# Reading a nanobody interface on a Ruegeria monooxygenase

How does a binder cover a surface where oily side chains lie among charged ones? Burying nonpolar groups is generally favorable, but taking water away from a charge is costly unless a polar partner replaces it. A largely helical site on the antibiotic biosynthesis monooxygenase from Ruegeria poses this problem to a nanobody. All structures and outcomes here are computed predictions about the interface, not measurements.

Target sequence: MTEDVYWILRLTLKDGQDKVFETLMGEMVAATLKESGAKAYEWHRSGSAVHIYERYGSADDALIHLGHFRSNFASRFTAILEPTGMDVYGAVNDELRKALSAMGAQFYDHVGGFGR

Starting nanobody: EVQLVESGGGVVQPGGSLRLSCAASGFIISANDMYWYRQAAGIERELIASIFASGRTIYVDSVKGRFTISRDNSENTMYLQMNSLRAEDTGLYYCAKDENEDDPLYPFFDSEDYWGQGTLVTVSS

This is the structural model for those sequences.
Amino acid sequence: MTEDVYWILRLTLKDGQDKVFETLMGEMVAATLKESGAKAYEWHRSGSAVHIYERYGSADDALIHLGHFRSNFASRFTAILEPTGMDVYGAVNDELRKALSAMGAQFYDHVGGFGR
Amino acid sequence: EVQLVESGGGVVQPGGSLRLSCAASGFIISANDMYWYRQAAGIERELIASIFASGRTIYVDSVKGRFTISRDNSENTMYLQMNSLRAEDTGLYYCAKDENEDDPLYPFFDSEDYWGQGTLVTVSS
């Protein structure tokens, strides 16, 4: 078993915000790439639907990411993106559960399978 | 009224030490999750350390083993002890508090953090 925590964050991009979205996404990806604890950070889009897959080496690594996100990006993010759901997997601790629950997360237990 | 005031910054040689203070008013530090951030010129703010209400602490890898966050409840003050300082530690250091730690429905995305004015740390030979 790994210490990893990972999730899919689902959002809707507000009308008319494509250029702002591209700029913000580029900045957030570049910033997250600098985090030693970020293992995956992939943005996907189908029309106005945006999905972000995120994987961190530990719950503490995820908490560090959320602090950086909050201080630098959260206001700009919510100006253009509306969250529609969040599904969370892996080794969540108490502090991370508190933070993600405030975002409306649903938590899932591992029941089988493997990752490489 | 919530207020945070950082102090203790200064100029120090590589390998030196500093202790930063974050004096709080309008709330009780030990009942809240508290954070230290830093910002070097031309880059984003970086979370470097947290102390949760429980007393548990976390640190980014770049400062782990060198920096220690603590608090003094009688002074309502949080501290950052910085040892073995390096040139890359130069920057403006802020303490921060989440606006609505007692409201689990106040979204992480929309919270207004409370910030101090910052205290400058310069590490140079």
């Amino acid at each position: 078993m790994t210490e990893d925590v990972y999730w899919i964050l689902r959002l809707t991009l507000k009308d008319g915000q494509d250029k702002v979205f591209e700029t913000l996404m580029g900045e957030m990806v570049a910033a997250t790439l600098k985090e030693s604890g970020a293992k995956a950070y992939e943005w996907h889009r189908s029309g106005s639907a945006v999905h972000i897959y995120e994987r961190y080496g530990s719950a503490d690594d995820a908490l560090i990411h959320l602090g950086h996100f909050r201080s630098n990006f959260a206001s700009r993010f919510t100006a253009i993106l509306e969250p529609t759901g969040m599904d969370v997997y892996g080794a969540v601790n108490d502090e991370l559960r508190k933070a993600l629950s405030a975002m409306g997360a649903q938590f899932y237990d591992h029941v089988g399978g493997f990752g490489r | 009224e919530v207020q945070l005031v950082e102090s203790g910054g200064g100029v120090v040689q590589p390998g030196g030490s500093l202790r930063l203070s974050c004096a709080a008013s309008g709330f009780i530090i030990s009942a809240n999750d508290m954070y230290w951030y830093r910002q070097a010129a031309g880059i984003e703010r970086e979370l470097i350390a947290s102390i949760f209400a429980s007393g548990r602490t976390i640190y980014v890898d770049s400062v782990k083993g060198r920096f220690t966050i603590s608090r003094d409840n009688s002074e309502n003050t949080m501290y950052l002890q910085m040892n073995s300082l390096r040139a890359e530690d130069t920057g403006l250091y802020y303490c921060a508090k989440d606006e609505n730690e007692d409201d689990p429905l106040y979204p992480f995305f929309d919270s207004e953090d409370y910030w101090g004015q910052g205290t400058l740390v310069t590490v140079s030979s």

Numbering is sequential along each chain rather than following an antibody scheme. The nanobody meets the site with its framework and its three binding loops, CDR1 to CDR3. Every mutation is in the nanobody, and each variant is built on and compared with the reference, the best design so far.

## Ile58Asn + Phe108His

Ile58Asn + Phe108His scores far below the starting design, which remains the reference. Originally, Ile58 in CDR2 rests against target Asp60, and Phe108 in CDR3 nestles among target Leu66, Phe69, Arg70 and Met103. The variant cannot be placed reliably on the target, so its contacts are unknown. Both replacements are more polar and probably sacrifice nonpolar packing, but their effects cannot be separated.

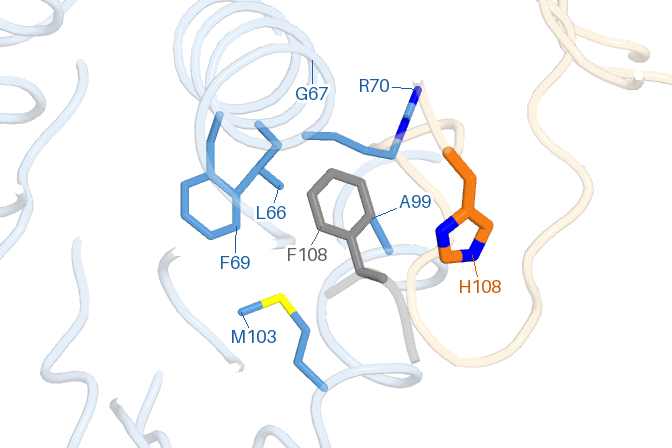
Phe108His, overlaid on the earlier design's pose, with the old side chain gray, the new one orange, and target Leu66, Phe69, Arg70 and Met103 among the residues in blue. Dashes in these pictures mark polar contacts in a single prediction; some don't hold up in repeat predictions, and the text doesn't count them.

## Asp113Tyr

Asp113Tyr is predicted to boost binding and becomes the reference. This CDR3 position trades a salt bridge with target Arg70 for packing against the same residue. An aromatic ring can lie along an arginine, and binder Asp98 already offers a countercharge, which may make the trade affordable. Elsewhere, binder Leu47 gains contact with target Gly67, and binder Ile58 with target Leu63.

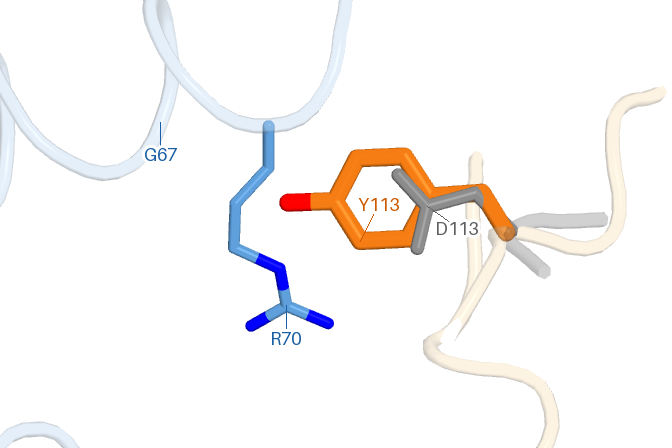
Asp113Tyr beside target Gly67 and Arg70.

## Arg56Val

With Arg56Val, the modelled interaction gets much weaker, so arginine stays. In CDR2, Arg56 forms salt bridges with target Asp60 and Glu95, whereas the short, nonpolar valine makes no lasting contact. Binder Asp33 also ends up near the like charge of target Glu95, and binder Glu101 loses its salt bridge to target Lys98. Leaving the acidic patch without a polar partner is a likely cost.

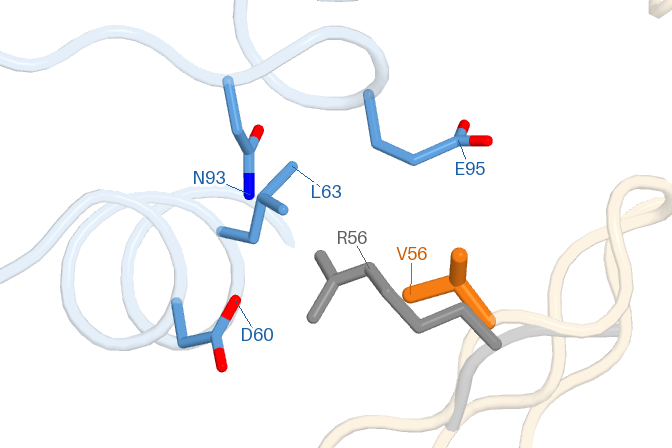
Arg56Val with target Asp60, Leu63, Asn93 and Glu95.

## Phe52His + Phe108Arg

Phe52His + Phe108Arg is strongly disfavored by the calculation and is set aside. In CDR2, His52 keeps the phenylalanine's contact with target Glu95 but loses Leu63. Arg108 preserves a backbone hydrogen bond to target Ala102, yet gives up all the packing of the old ring. A charge seems poorly suited to that mostly nonpolar pocket, although either mutation could contribute.

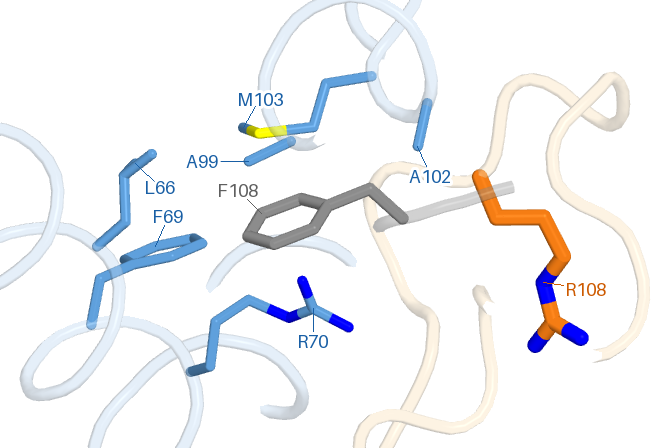
Phe108Arg among target Leu66, Phe69, Arg70, Ala102 and Met103.

## Asp33Glu + Arg56Lys

Asp33Glu + Arg56Lys is predicted to diminish binding, leaving the reference unchanged. Position 33 in CDR1 loses its salt bridge to target Lys98. Lys56 still pairs with target Asp60 and touches Glu95, but no longer forms a salt bridge with the latter. Both mutations conserve charge, which suggests that side-chain length and shape matter too.

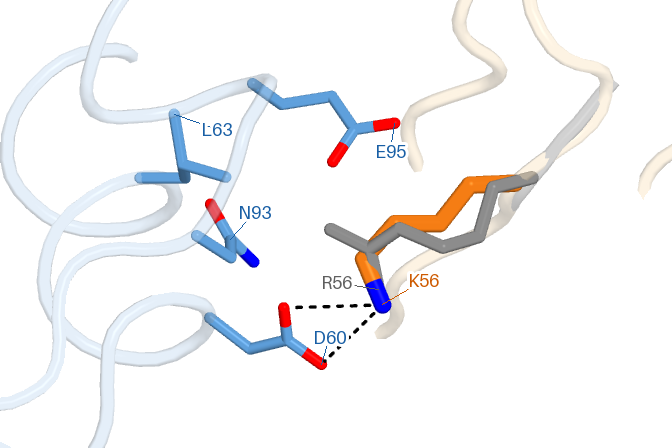
Arg56Lys near target Asp60, Leu63 and Glu95.

## Glu101Ser

Glu101Ser is predicted to be neutral and is not carried forward. The CDR3 glutamate forms a salt bridge with target Lys98, while serine finds no consistent partner. This ion pair appears dispensable, perhaps because its attraction barely repays the cost of displacing water.

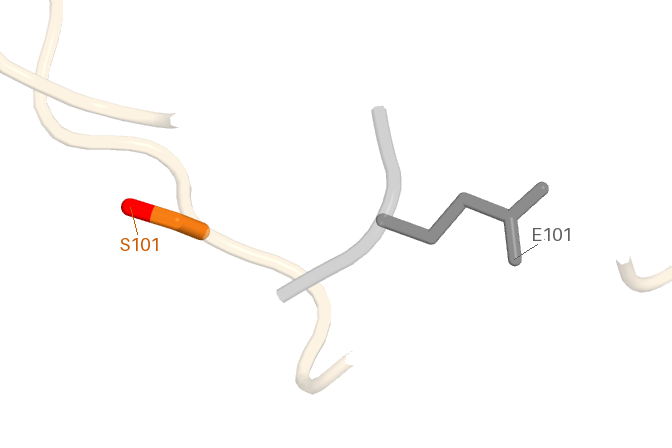
Glu101Ser, with the old binder overlaid on the new pose and no target residue near enough to draw.

## Ile58Tyr + Phe108Val

Ile58Tyr + Phe108Val scores far below the reference and is dropped. In the reference, Ile58 lies against target Asp60 and Leu63, and Phe108 reaches from target Leu66 to Met103. The variant yields no trustworthy arrangement of the complex. Tyrosine might crowd its site, or valine might underfill its own, but there are no new contacts to test either idea.

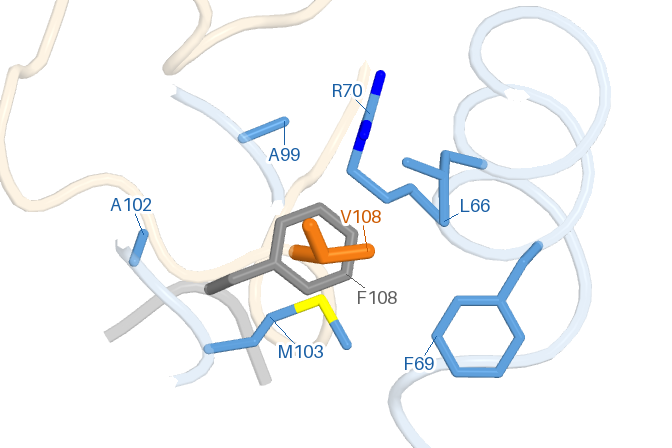
Phe108Val with target Leu66, Phe69, Arg70 and Met103.

## Tyr59Gly + Phe109Tyr

Tyr59Gly + Phe109Tyr is predicted to be deleterious, and neither mutation is kept. Phe109 in CDR3 occupies a pocket formed by target Leu9, Phe69, Phe77, Thr78, Pro83 and Met103. Tyr109 holds none of these contacts, possibly because its hydroxyl is costly to bury there. Position 59 in CDR2 only grazes target Ile64 before and after, though glycine could also loosen the loop.

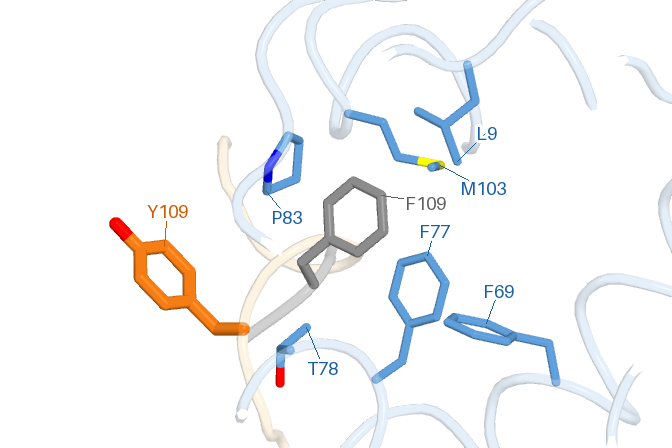
Phe109Tyr with target Leu9, Phe69, Phe77, Thr78, Pro83 and Met103.

## Arg56His + Pro107Asn

With Arg56His + Pro107Asn, the modelled interaction gets stronger, and both join Asp113Tyr in the reference. His56 replaces the arginine's salt bridges with a hydrogen bond to target Asp60 while still resting against Glu95. Position 107 in CDR3 only brushes target Ala102 as either residue.

Nearby, binder Tyr106 gains packing against target Ala102, and the backbone of binder Ser111 gains a hydrogen bond to target Arg70. Binder Ile58 also reaches target Ile64. Removing proline may let CDR3 settle differently, but neither mutation is tested alone.

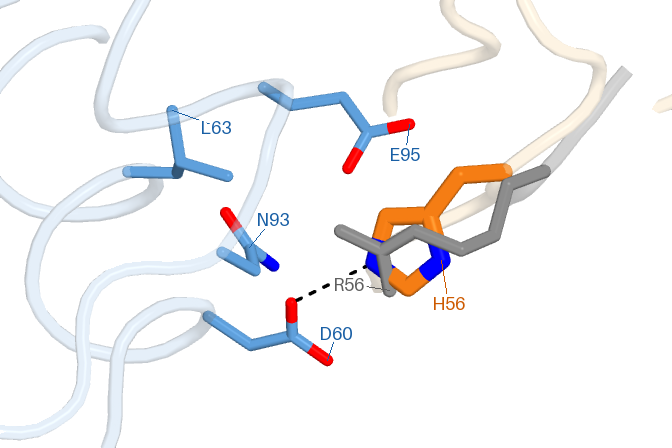
Arg56His beside target Asp60, Leu63 and Glu95.

## Phe52Tyr + Phe108Trp

Phe52Tyr + Phe108Trp scores about level with the reference, which is retained. Tyr52 touches target Leu63 and Glu95 just as phenylalanine does. Trp108 keeps the old contacts, adding target Ala99 and a backbone hydrogen bond to target Arg70, while binder Ile58 loses target Ile64. Larger aromatics seem to fit, but extra contacts need not bring a net gain.

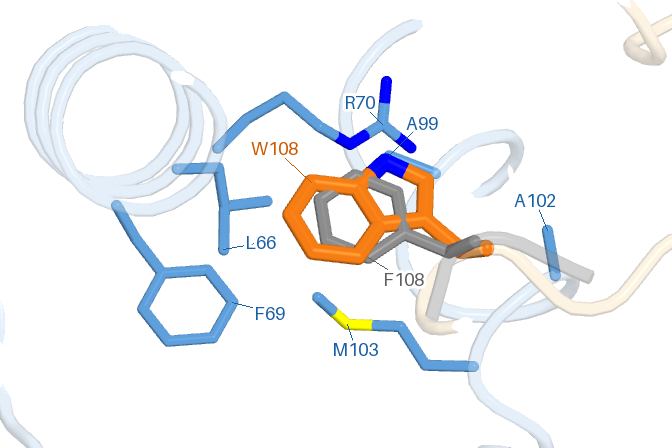
Phe108Trp among target Leu66, Phe69, Arg70, Ala99 and Met103.

## Tyr106Glu + Phe109Val

The calculation disfavors Tyr106Glu + Phe109Val, so the pair is discarded. In CDR3, Glu106 loses the tyrosine's hydrogen bond to target Arg70 and its packing against Ala102. Val109 still touches target Phe69, Thr78 and Met103, but no longer Leu9, Phe77 or Pro83. A partly empty pocket and the missing tyrosine contacts are both plausible causes.

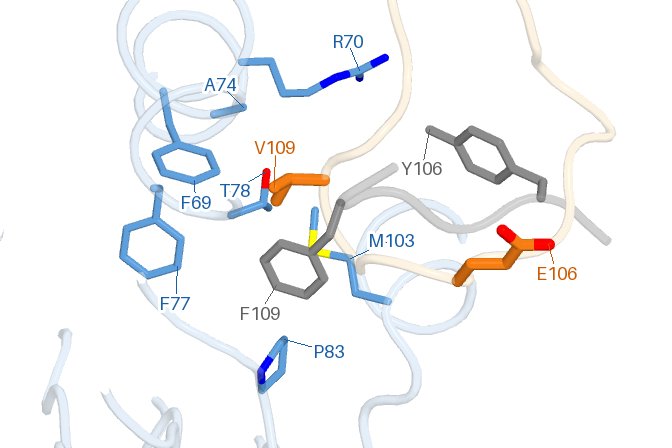
Tyr106Glu + Phe109Val with target Phe69, Arg70, Phe77, Thr78 and Met103.

## Phe108Trp + Phe109Asp

Phe108Trp + Phe109Asp is predicted to diminish binding and is not adopted. Asp109 touches only target Thr78, and Trp108 shifts into the pocket that Phe109 vacates, abandoning target Leu66, Arg70 and Ala102. One ring now serves where two did. Since Trp108 is tolerated alongside Phe52Tyr, the charged aspartate is the likelier cause.

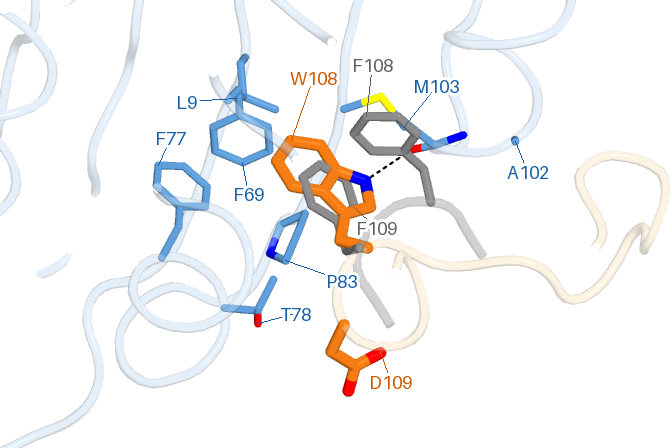
Phe108Trp + Phe109Asp with target Leu9, Phe69, Phe77, Thr78 and Met103.

## His56Tyr

His56Tyr leaves the modelled interaction essentially unchanged, and histidine stays. Tyrosine likewise hydrogen-bonds to target Asp60 and lies against Glu95, adding some packing with Asp60. Either polar ring apparently serves, so a positive charge seems unnecessary here.

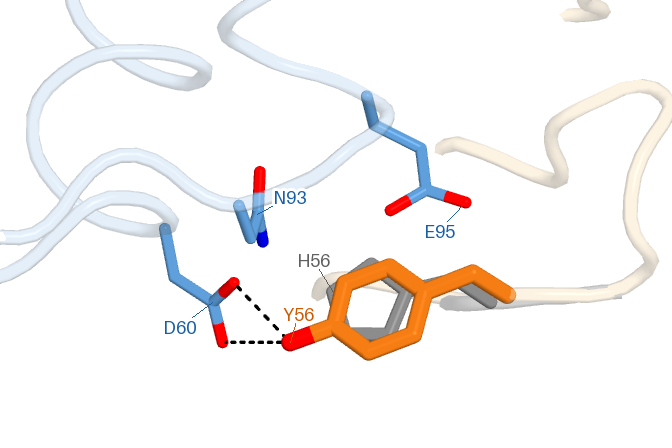
His56Tyr near target Asp60, Asn93 and Glu95.

## Ile58Glu

Ile58Glu is predicted to be strongly deleterious, so isoleucine is retained. Its packing against target Asp60, Leu63 and Ile64 gives way to a carboxylate close to that of Asp60. Repulsion probably compounds the loss of nonpolar contact. As a single mutation, this variant shows that position 58 matters to the prediction in its own right.

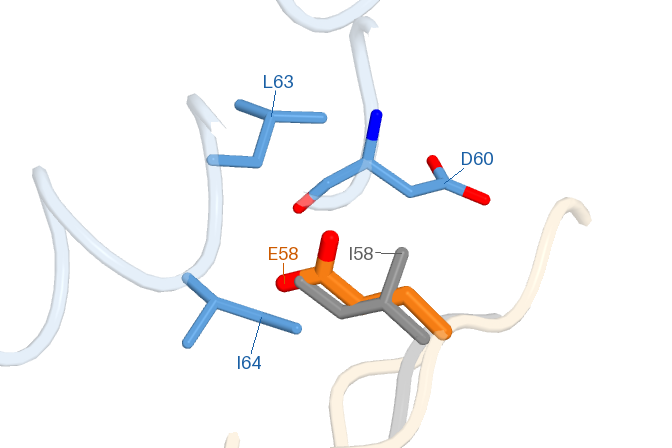
Ile58Glu beside target Asp60, Leu63 and Ile64.

## Phe108Tyr

Phe108Tyr is neither favored nor disfavored by the calculation, and the reference stands. The ring still meets target Phe69, Arg70, Ala102 and Met103, while packing against target Leu66 becomes a hydrogen bond to its backbone. That partner may offset the cost of burying a hydroxyl, whereas binder Tyr109 finds no such partner in the neighboring pocket.

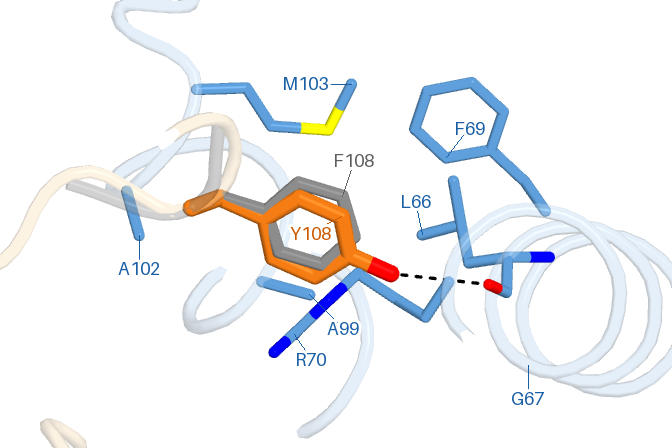
Phe108Tyr among target Leu66, Phe69, Arg70, Ala102 and Met103.

## Arg56His + Pro107Asn + Asp113Tyr

The best design overall carries Arg56His + Pro107Asn + Asp113Tyr. It scores far above the start, and its interface is predicted with confidence.

Final nanobody: EVQLVESGGGVVQPGGSLRLSCAASGFIISANDMYWYRQAAGIERELIASIFASGHTIYVDSVKGRFTISRDNSENTMYLQMNSLRAEDTGLYYCAKDENEDDPLYNFFDSEYYWGQGTLVTVSS

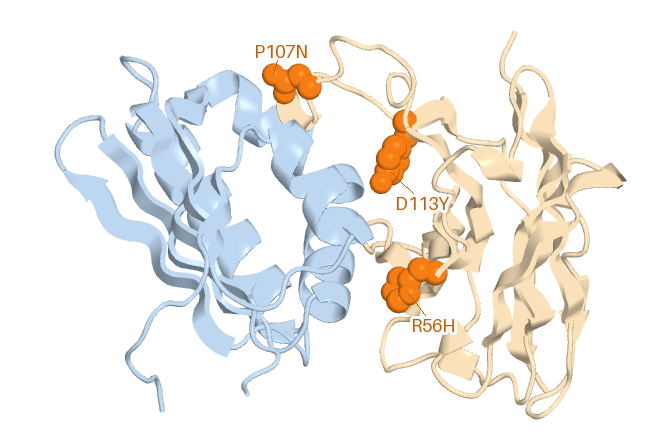
The whole final complex, with the target pale blue, the binder pale orange, and the side chains of Arg56His, Pro107Asn and Asp113Tyr as orange spheres.

## What this target wants from a binder

The predictions favor two aromatic anchors in CDR3. Binder position 108 accepts phenylalanine, tyrosine or tryptophan, while position 109 does best with phenylalanine. Variants with small or charged residues at either position, histidine at 108 or tyrosine at 109 all score lower, although each carries a second mutation.

In CDR2, the calculation favors nonpolar isoleucine at 58, and phenylalanine or tyrosine at 52. Position 56 does best with a polar ring that hydrogen-bonds to target Asp60 and covers Glu95. Valine at binder position 56 and an acid at 58 are choices to avoid.

Around target Arg70, the favored arrangement combines a countercharge from binder Asp98, hydrogen bonds from binder Tyr106 and Ser111, and packing from binder Tyr113. Framework residues such as Tyr37, Leu47 and Trp115 extend the interface but are not varied here. Overall, the predictions reward filled nonpolar pockets and well-placed polar partners more consistently than they reward salt bridges.